# Antibody Fv design against a Roadblock/LAMTOR2 domain-containing protein

The target was a Roadblock/LAMTOR2 domain-containing protein from a Planctomycetota bacterium.

Target sequence: MERILIDLNQVAGVKGSMVVTKEGVVVAEALGPDLETESVAAVSSHVIQVAERALESLGRSAFEQFTMTSAHGRMVFVNLDVGYLVVITKMEMRLEQVAIEVESAARKIRGMGKRI

Starting Fv, numbered sequentially along each chain: VH: QVQLVQSGAEVKKPGSSVKVSCKASGGDFGENFYGWVRQAPGQGLEWVGSVFPYFNSANYARKFQGRVTITADKSSNIAYMELTSLRFEDTAVYYCARVTTLNKSGSFGKKFLTMDVWGQGTTVTVSS VL: QSALTQPPSASGSPGQSVTISCTGTYNDIGSRTSVSWYQQHAGKVPKLMIFEDSNRPSGVPDRFSGSKSGNTASLTVSGLQAEDEADYYCSSSGRASSPTVFGGGTKLTVL

A model of the two together, with the target as the first chain:
Amino acid sequence: MERILIDLNQVAGVKGSMVVTKEGVVVAEALGPDLETESVAAVSSHVIQVAERALESLGRSAFEQFTMTSAHGRMVFVNLDVGYLVVITKMEMRLEQVAIEVESAARKIRGMGKRI
Amino acid sequence: QVQLVQSGAEVKKPGSSVKVSCKASGGDFGENFYGWVRQAPGQGLEWVGSVFPYFNSANYARKFQGRVTITADKSSNIAYMELTSLRFEDTAVYYCARVTTLNKSGSFGKKFLTMDVWGQGTTVTVSS
Amino acid sequence: QSALTQPPSASGSPGQSVTISCTGTYNDIGSRTSVSWYQQHAGKVPKLMIFEDSNRPSGVPDRFSGSKSGNTASLTVSGLQAEDEADYYCSSSGRASSPTVFGGGTKLTVL
Repeated sequence: MERILIDLNQVAGVKGSMVVTKEGVVVAEALGPDLETESVAAVSSHVIQVAERALESLGRSAFEQFTMTSAHGRMVFVNLDVGYLVVITKMEMRLEQVAIEVESAARKIRGMGKRI
Repeated sequence: QVQLVQSGAEVKKPGSSVKVSCKASGGDFGENFYGWVRQAPGQGLEWVGSVFPYFNSANYARKFQGRVTITADKSSNIAYMELTSLRFEDTAVYYCARVTTLNKSGSFGKKFLTMDVWGQGTTVTVSS
Repeated sequence: QSALTQPPSASGSPGQSVTISCTGTYNDIGSRTSVSWYQQHAGKVPKLMIFEDSNRPSGVPDRFSGSKSGNTASLTVSGLQAEDEADYYCSSSGRASSPTVFGGGTKLTVL
């Protein structure tokens, strides 16, 4: 797990990544020095719960992935079934590259869950 | 009502390895952390590490880094701790514990993990 | 060496109150960490008595209370009973990827 997150963070434009449970408890993290684990986990848990509730009210599908974009960067949320991958990127990272790198990391993490 | 049942006592020689098992009954094995705590004779509790079984993702106390491997098997609901290069000072009772959040009504990002259910312990004796 | 400092012993008479302290650095005991207390009778497994600084699990009597101020956590046992004679350990943990640390333990004697 941690190696996958470390490798993801070496991609230009990625600021940090983590895997959390549905309750927002950290399973693994590779956050940069500018990102505080407690704060990122708290924000991620809140955003995820709001997103899941909103989709439930519209037709019951859990999200697969979504991205929040601000002037300061992006947060990408990927549903892993029992938890979520959270990736934080700089605004300068191209959306196509974000999608490719996040999908690659998510596929590796999902493979870890299925092996057991 | 989760119960944790550990494997039996072990007697090992210095330089060998031991693998202790912890079988969980009931509850959500894949979605809780499982921790390992040891207690040498007449001594206090010492953290070894934990695993999140769904991903088989483990973390270790610095003291044990490089000598311990903590794993889980979701299909059997068993967590394992393997300690290598055993020394006389590794003689202890090794406990597994379920590590979970008990405050279900807590604010977002304010939930902390606690060892709420403990196994019966496994005595590991290292002697020549 | 324990990361958290507890007195090695404490004592009280039946019916009295006893407080056990647990002191660490800011990184071990503070706003980003959670303190738990465990009771261990001789030859028995540890039992959770307090979690998240002051919360009691179901089945733990309300004469056990916990608090945290600055870098010190406290377990108070009021209305002391003979069955309270045990070793008591504090522990501190952050979120899951942080290691858990324990105090050295306090032997509580009921006189």

All structures here were computed rather than measured, so every effect on binding is a prediction.

## 1. VH F33D and VL S31T

VH F33D with VL S31T was predicted to weaken binding greatly. VH F33, in CDR-H1, had rested against target V25 and V27, while VL S31, in CDR-L1, had no stable contact. The candidate could not be placed reliably. A carboxylate probably suited those valines poorly, although the edits were not tested separately.

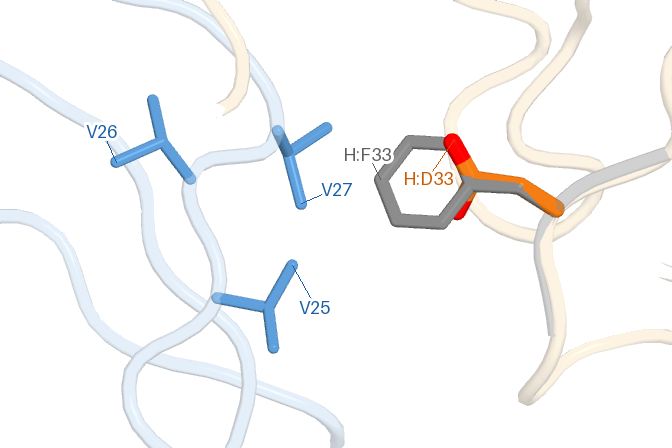
VH F33D is laid onto the earlier pose near target V25, V26 and V27, with the old side chain gray, the new one orange and target residues blue. Here and below, any dashes link polar atoms that lie close in one sampled model; the text counts only contacts that most of the models share.

## 2. VH Y54F and VL S31G

With VH Y54F and VL S31G, the modelled interface deteriorated. VH Y54, in CDR-H2, had touched target V82 and G113, but phenylalanine kept only V82. VL position 31 stayed disengaged, and new contacts from VH E31 and F52 to V82 did not compensate. The tyrosine hydroxyl may have helped the ring reach G113.

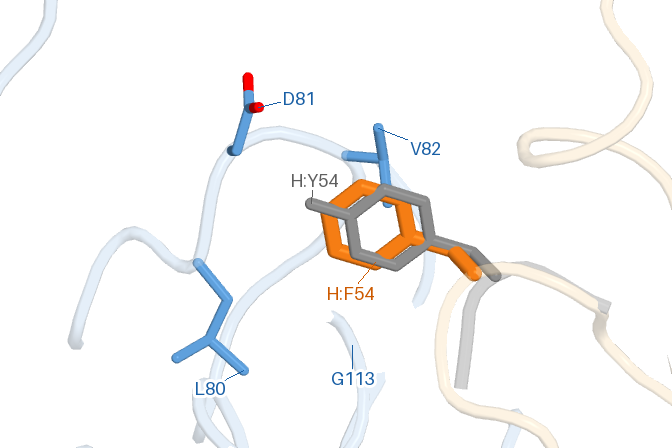
VH Y54F is shown with target L80, D81, V82 and G113.

## 3. VH F33L and VH L113G

The candidate carrying VH F33L and L113G was inferior by the score. Leucine at 33 held target V25 but lost V27, and glycine at 113, in CDR-H3, gave up its own V25 contact. The pose shifted, with VH E31 and F52 gaining target V82 as VH F55 lost it. Both edits reduced nonpolar cover over the valines, a plausible shared cause.

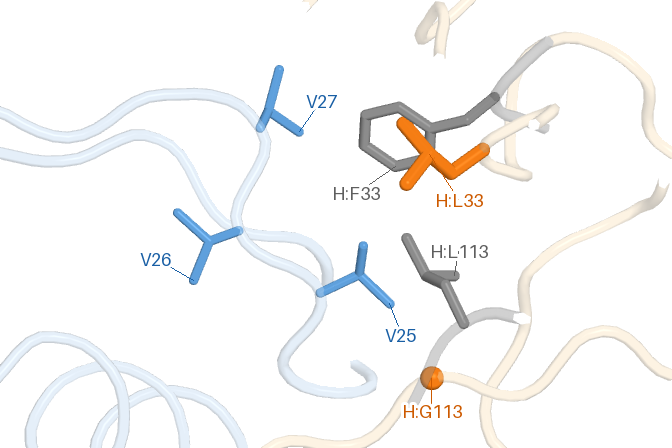
VH F33L and L113G are shown with target V25, V26 and V27.

## 4. VH Y54F and VH N56F

Pairing VH Y54F with N56F was predicted to be strongly deleterious. Y54 had lain against target V82 and G113, whereas its CDR-H2 neighbor N56 had no consistent partner. No dependable binding mode emerged, so contacts could not explain the loss. An extra ring may have crowded the loop.

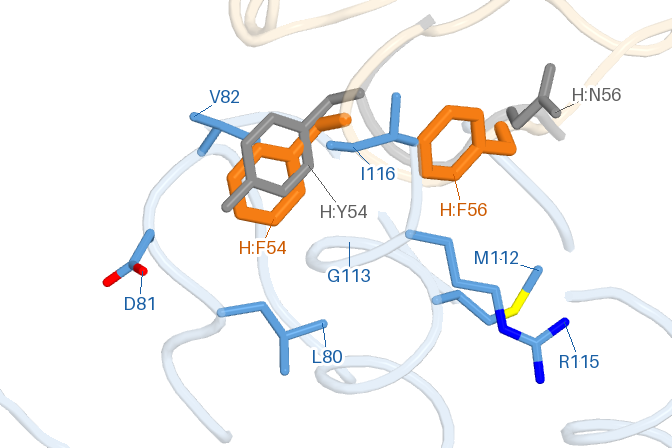
VH Y54F and N56F are shown with target L80, D81, V82, M112, G113, R115 and I116.

## 5. VL A96G

VL A96G, in CDR-L3, was predicted to be neutral and was not kept. Alanine and glycine both only grazed target V25 and V26, suggesting that the methyl group contributed little. A new backbone hydrogen bond between VL S97 and target V26 brought no net benefit.

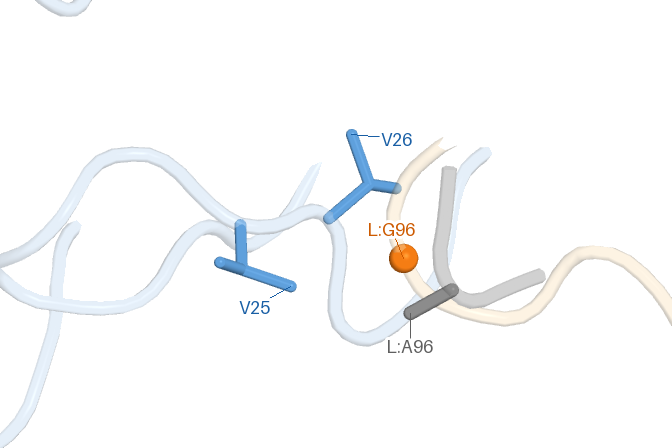
VL A96G is shown with target V25 and V26.

## 6. VH Y54D and VL S97T

VH Y54D together with VL S97T was predicted to weaken binding. The short aspartate retained target V82 but lost G113, and framework residue VH K74 lost its hydrogen bond to the G113 backbone. VL position 97 remained marginal, brushing target V27 and A28 instead of V26 and E29. VH F55 gained target V19 and VL R95 formed a salt bridge with target E29, apparently too little to offset the losses.

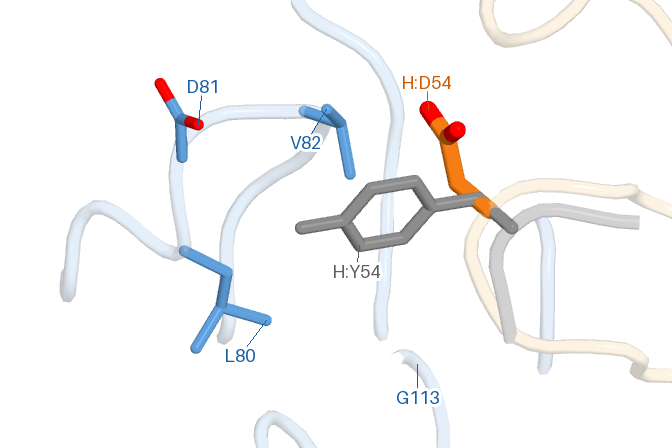
VH Y54D is shown with target L80, D81, V82 and G113.

## 7. VL R32K

VL R32K left the score essentially unchanged, and the starting Fv remained the current lead. Lysine preserved this CDR-L1 position's salt bridge with target E36 and also touched E38, while VH E31 met target V82. Either positive side chain seemed to suit this acidic patch.

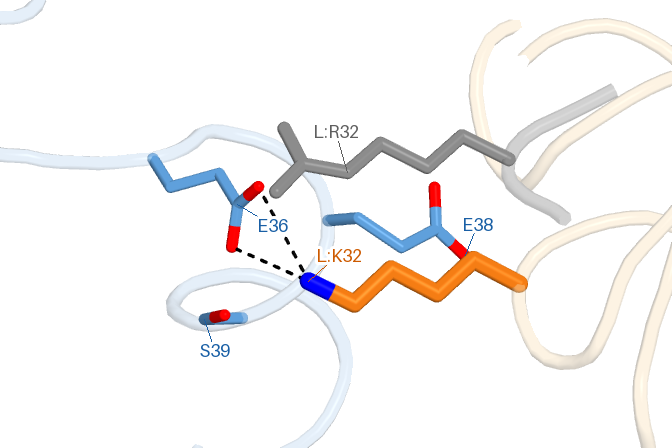
VL R32K is shown with target E36, E38 and S39.

## 8. VH F52N

The modelled interface deteriorated sharply with VH F52N alone. The CDR-H2 phenylalanine had covered target T21 and V27, and with asparagine the Fv found no credible placement. A small polar amide probably could not replace the ring's broad nonpolar face against these strand residues.

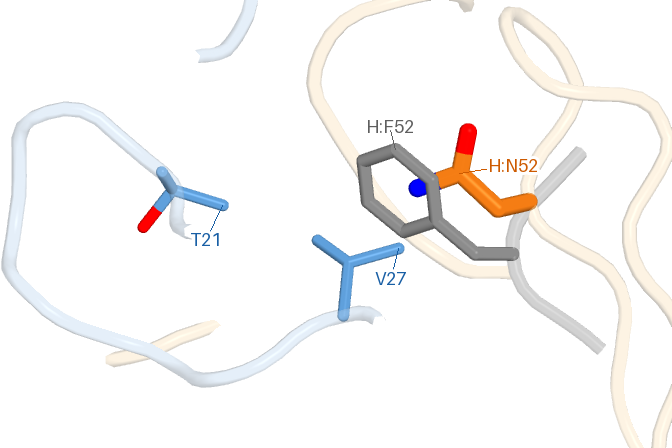
VH F52N is shown with target T21 and V27.

## 9. VH E31T

VH E31T was predicted to strengthen binding, and this candidate became the current lead. The CDR-H1 glutamate had only skimmed target V82, whereas threonine sat against it. Glutamate had reached V82 in earlier candidates without benefit, so the gain may have come from placing an uncharged, methyl-bearing side chain beside the valine.

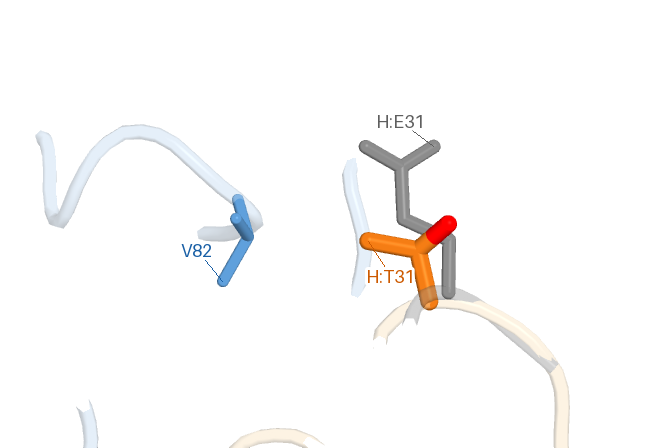
VH E31T is shown with target V82.

## 10. VH F33I and VH F55T

Combining VH F33I and F55T gave a candidate far inferior to the current lead by the score. F33 had covered target V25 and V27, and F55, in CDR-H2, had spanned target M1, V82, I109 and G113. The complex could no longer be modelled with confidence. The smaller, β-branched replacements likely left these surfaces underfilled, though neither could be blamed alone.

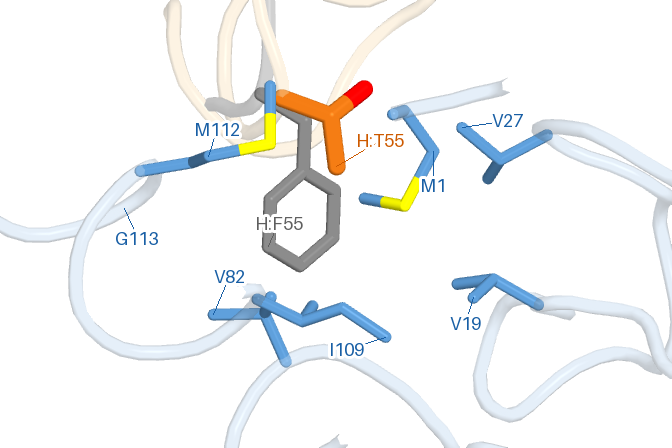
VH F55T is laid onto the earlier pose with target M1, V19, V27, V82, I109, M112 and G113.

## 11. VH Y54D and VH F108Y

VH Y54D with F108Y was predicted to be highly deleterious. Tyrosine at 108, in CDR-H3, kept the contact with target H46 and added a hydrogen bond to it, but aspartate at 54 again lost target G113. In the shifted pose, VH F33 left target V25, VH F55 traded G113 for V19 and L80, and VH K110 met target E38. The new hydrogen bond apparently could not make up for the disturbed packing.

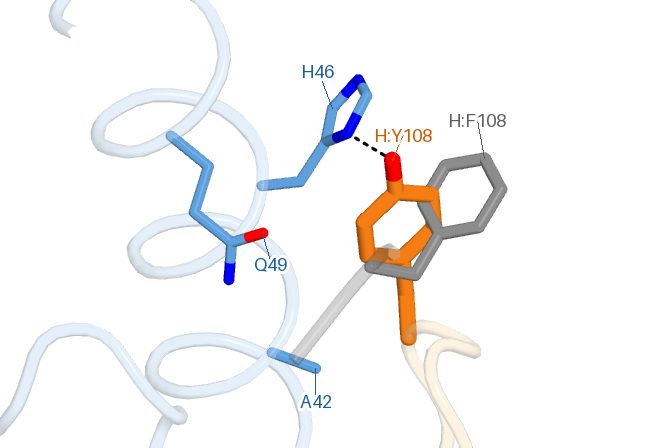
VH F108Y is shown with target A42, H46 and Q49.

## 12. VH F55L and VL S97M

A large deterioration of the modelled interface followed VH F55L and VL S97M. Of F55's partners, leucine kept only target M1, losing V82, I109 and G113. The pose moved, and VH Y54 also left G113. VL position 97 stayed peripheral, near target V26 and V27 instead of E29. The contacts suggested that hydrophobicity at 55 was insufficient without the ring's size and shape.

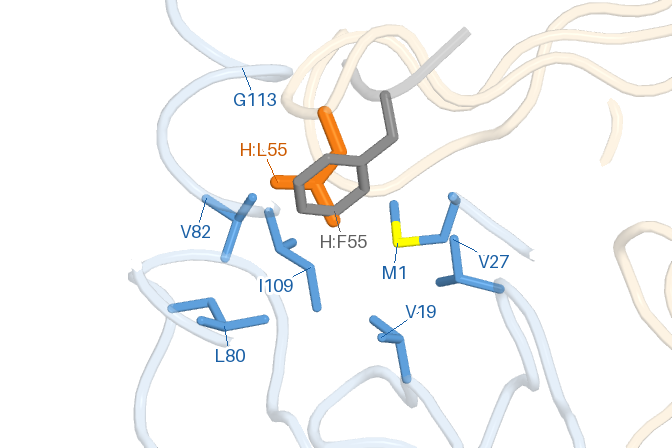
VH F55L is shown with target M1, V19, V27, L80, V82, I109 and G113.

## 13. VH F52I and VL A96D

VH F52I plus VL A96D was predicted to weaken binding severely. In the current lead, VH F52 lay over target T21 and V27, and the VL A96 backbone hydrogen-bonded to target E38. The candidate's placement was too uncertain to interpret. Removing the ring, putting an acid near E38, or both could have been responsible.

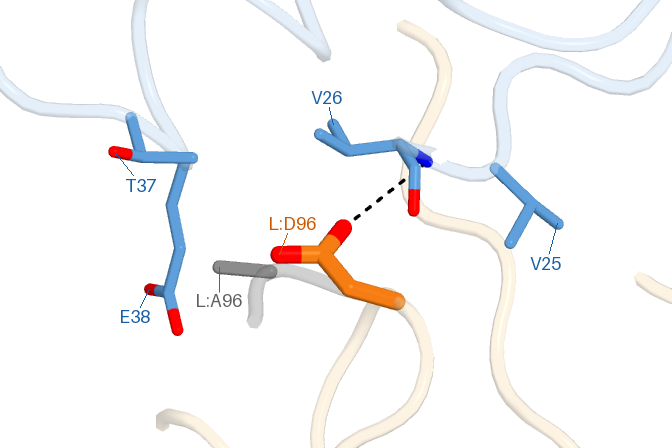
VL A96D is shown with target V25, V26, T37 and E38.

## 14. VH Y54R

By the score, VH Y54R was inferior to the current lead. Arginine kept target V82, formed a salt bridge with D81 and hydrogen-bonded to the R110 and M112 backbones, but came close to the like-charged target K114. As the pose shifted, VH R54, F55 and K74 all ended up without their G113 contacts, while VH F52, F55 and F108 gained target V82, L80 and V43, respectively. As with other replacements here, losing the fit around G113 seemed to outweigh the additions.

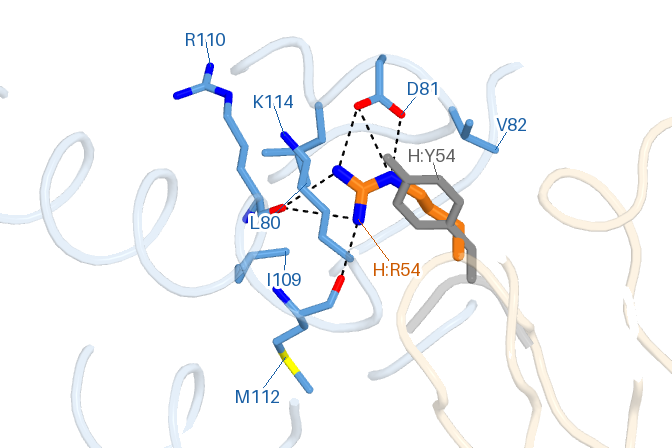
VH Y54R is shown with target L80, D81, V82, I109, R110, M112 and K114.

## 15. VH T101P and VL S98P

The modelled interface improved with VH T101P and VL S98P, and both entered the current lead. VH T101, in CDR-H3, had been at the fringe of target E23 and V25, whereas proline settled against E23. VL position 98, in CDR-L3, had no lasting contact before or after. VH F108 gained target Q49, and VL R95 gained a hydrogen bond to the E23 backbone. The prolines may have steadied their loops, but their separate contributions were unknown.

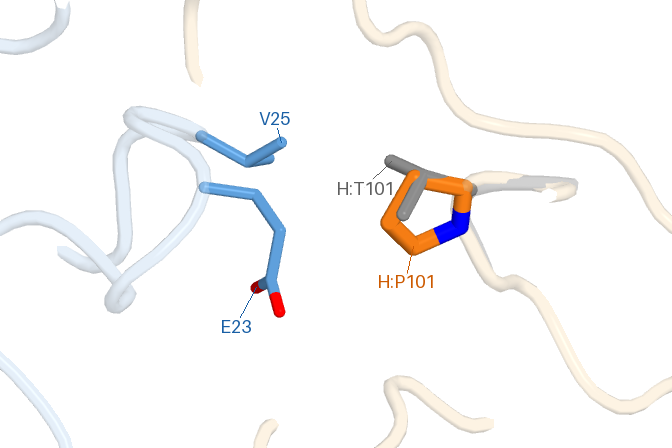
VH T101P is shown with target E23 and V25.

## 16. VH P101R and VL A96L

VH P101R with VL A96L was predicted to weaken binding greatly and was not kept. Arginine replaced proline's packing against target E23 with a salt bridge. Leucine exchanged the backbone bond to target E38 for one to V26 and touched G24, V25, A41 and A42. VH F108 moved from target Q49 to A42 and V43, and VH K111 bonded to target S45. Hydrogen bonds from VL R32 to target S39 and VL R95 to the E23 backbone disappeared. Those losses may have mattered, but the contacts did not explain so large a drop.

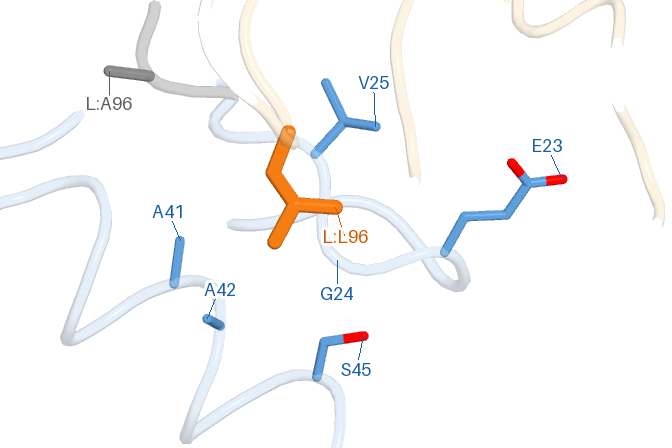
VL A96L is shown with the old binder laid onto the new pose, near target E23, G24, V25, A41, A42 and S45.

## Resulting design

The best design was candidate 15, carrying VH E31T, VH T101P and VL S98P. It was superior to the starting Fv by the score, with a moderately confident predicted interface.

Final sequence: VH: QVQLVQSGAEVKKPGSSVKVSCKASGGDFGTNFYGWVRQAPGQGLEWVGSVFPYFNSANYARKFQGRVTITADKSSNIAYMELTSLRFEDTAVYYCARVTPLNKSGSFGKKFLTMDVWGQGTTVTVSS VL: QSALTQPPSASGSPGQSVTISCTGTYNDIGSRTSVSWYQQHAGKVPKLMIFEDSNRPSGVPDRFSGSKSGNTASLTVSGLQAEDEADYYCSSSGRASPPTVFGGGTKLTVL

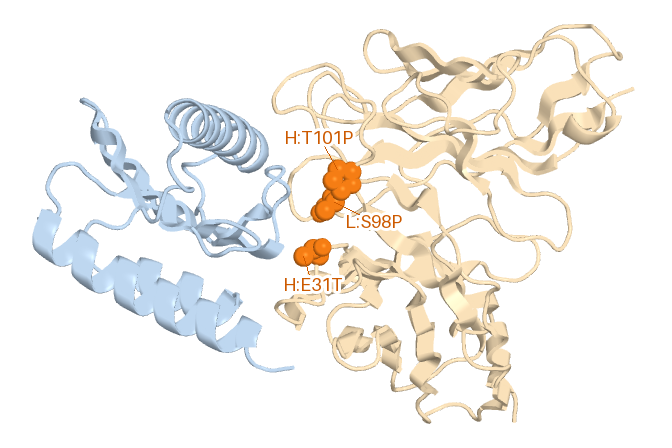
The final complex is shown with the target pale blue, the binder pale orange and side chains that differ from the start as orange spheres.

## What the predictions favored

The predictions favored aromatic VH side chains over the target's largely nonpolar surface: F33 and F52 on T21 and V27, F33 also on V25, Y54 on V82 and G113, and F55 on M1, V82, I109 and G113. Only positions 52 and 54 were tested alone. VH L113 added cover on V25, VH K74 bonded to the G113 backbone, and VH F108 lay along the target helix at H46, Q49, V50 and R53.

Around this core, the models preferred a small, uncharged threonine at VH 31 and the proline pair at VH 101 and VL 98. Arginine or lysine suited VL 32 opposite target E36. VL R95, never edited, bonded to the target backbone at E23, G24 and V26. VL 96 tolerated alanine or glycine, while larger residues appeared only in much poorer pairs.

The predictions argued against shrinking or charging the core aromatics, and against accepting a new salt bridge or hydrogen bond at the cost of the fit around target V25, V27 and G113.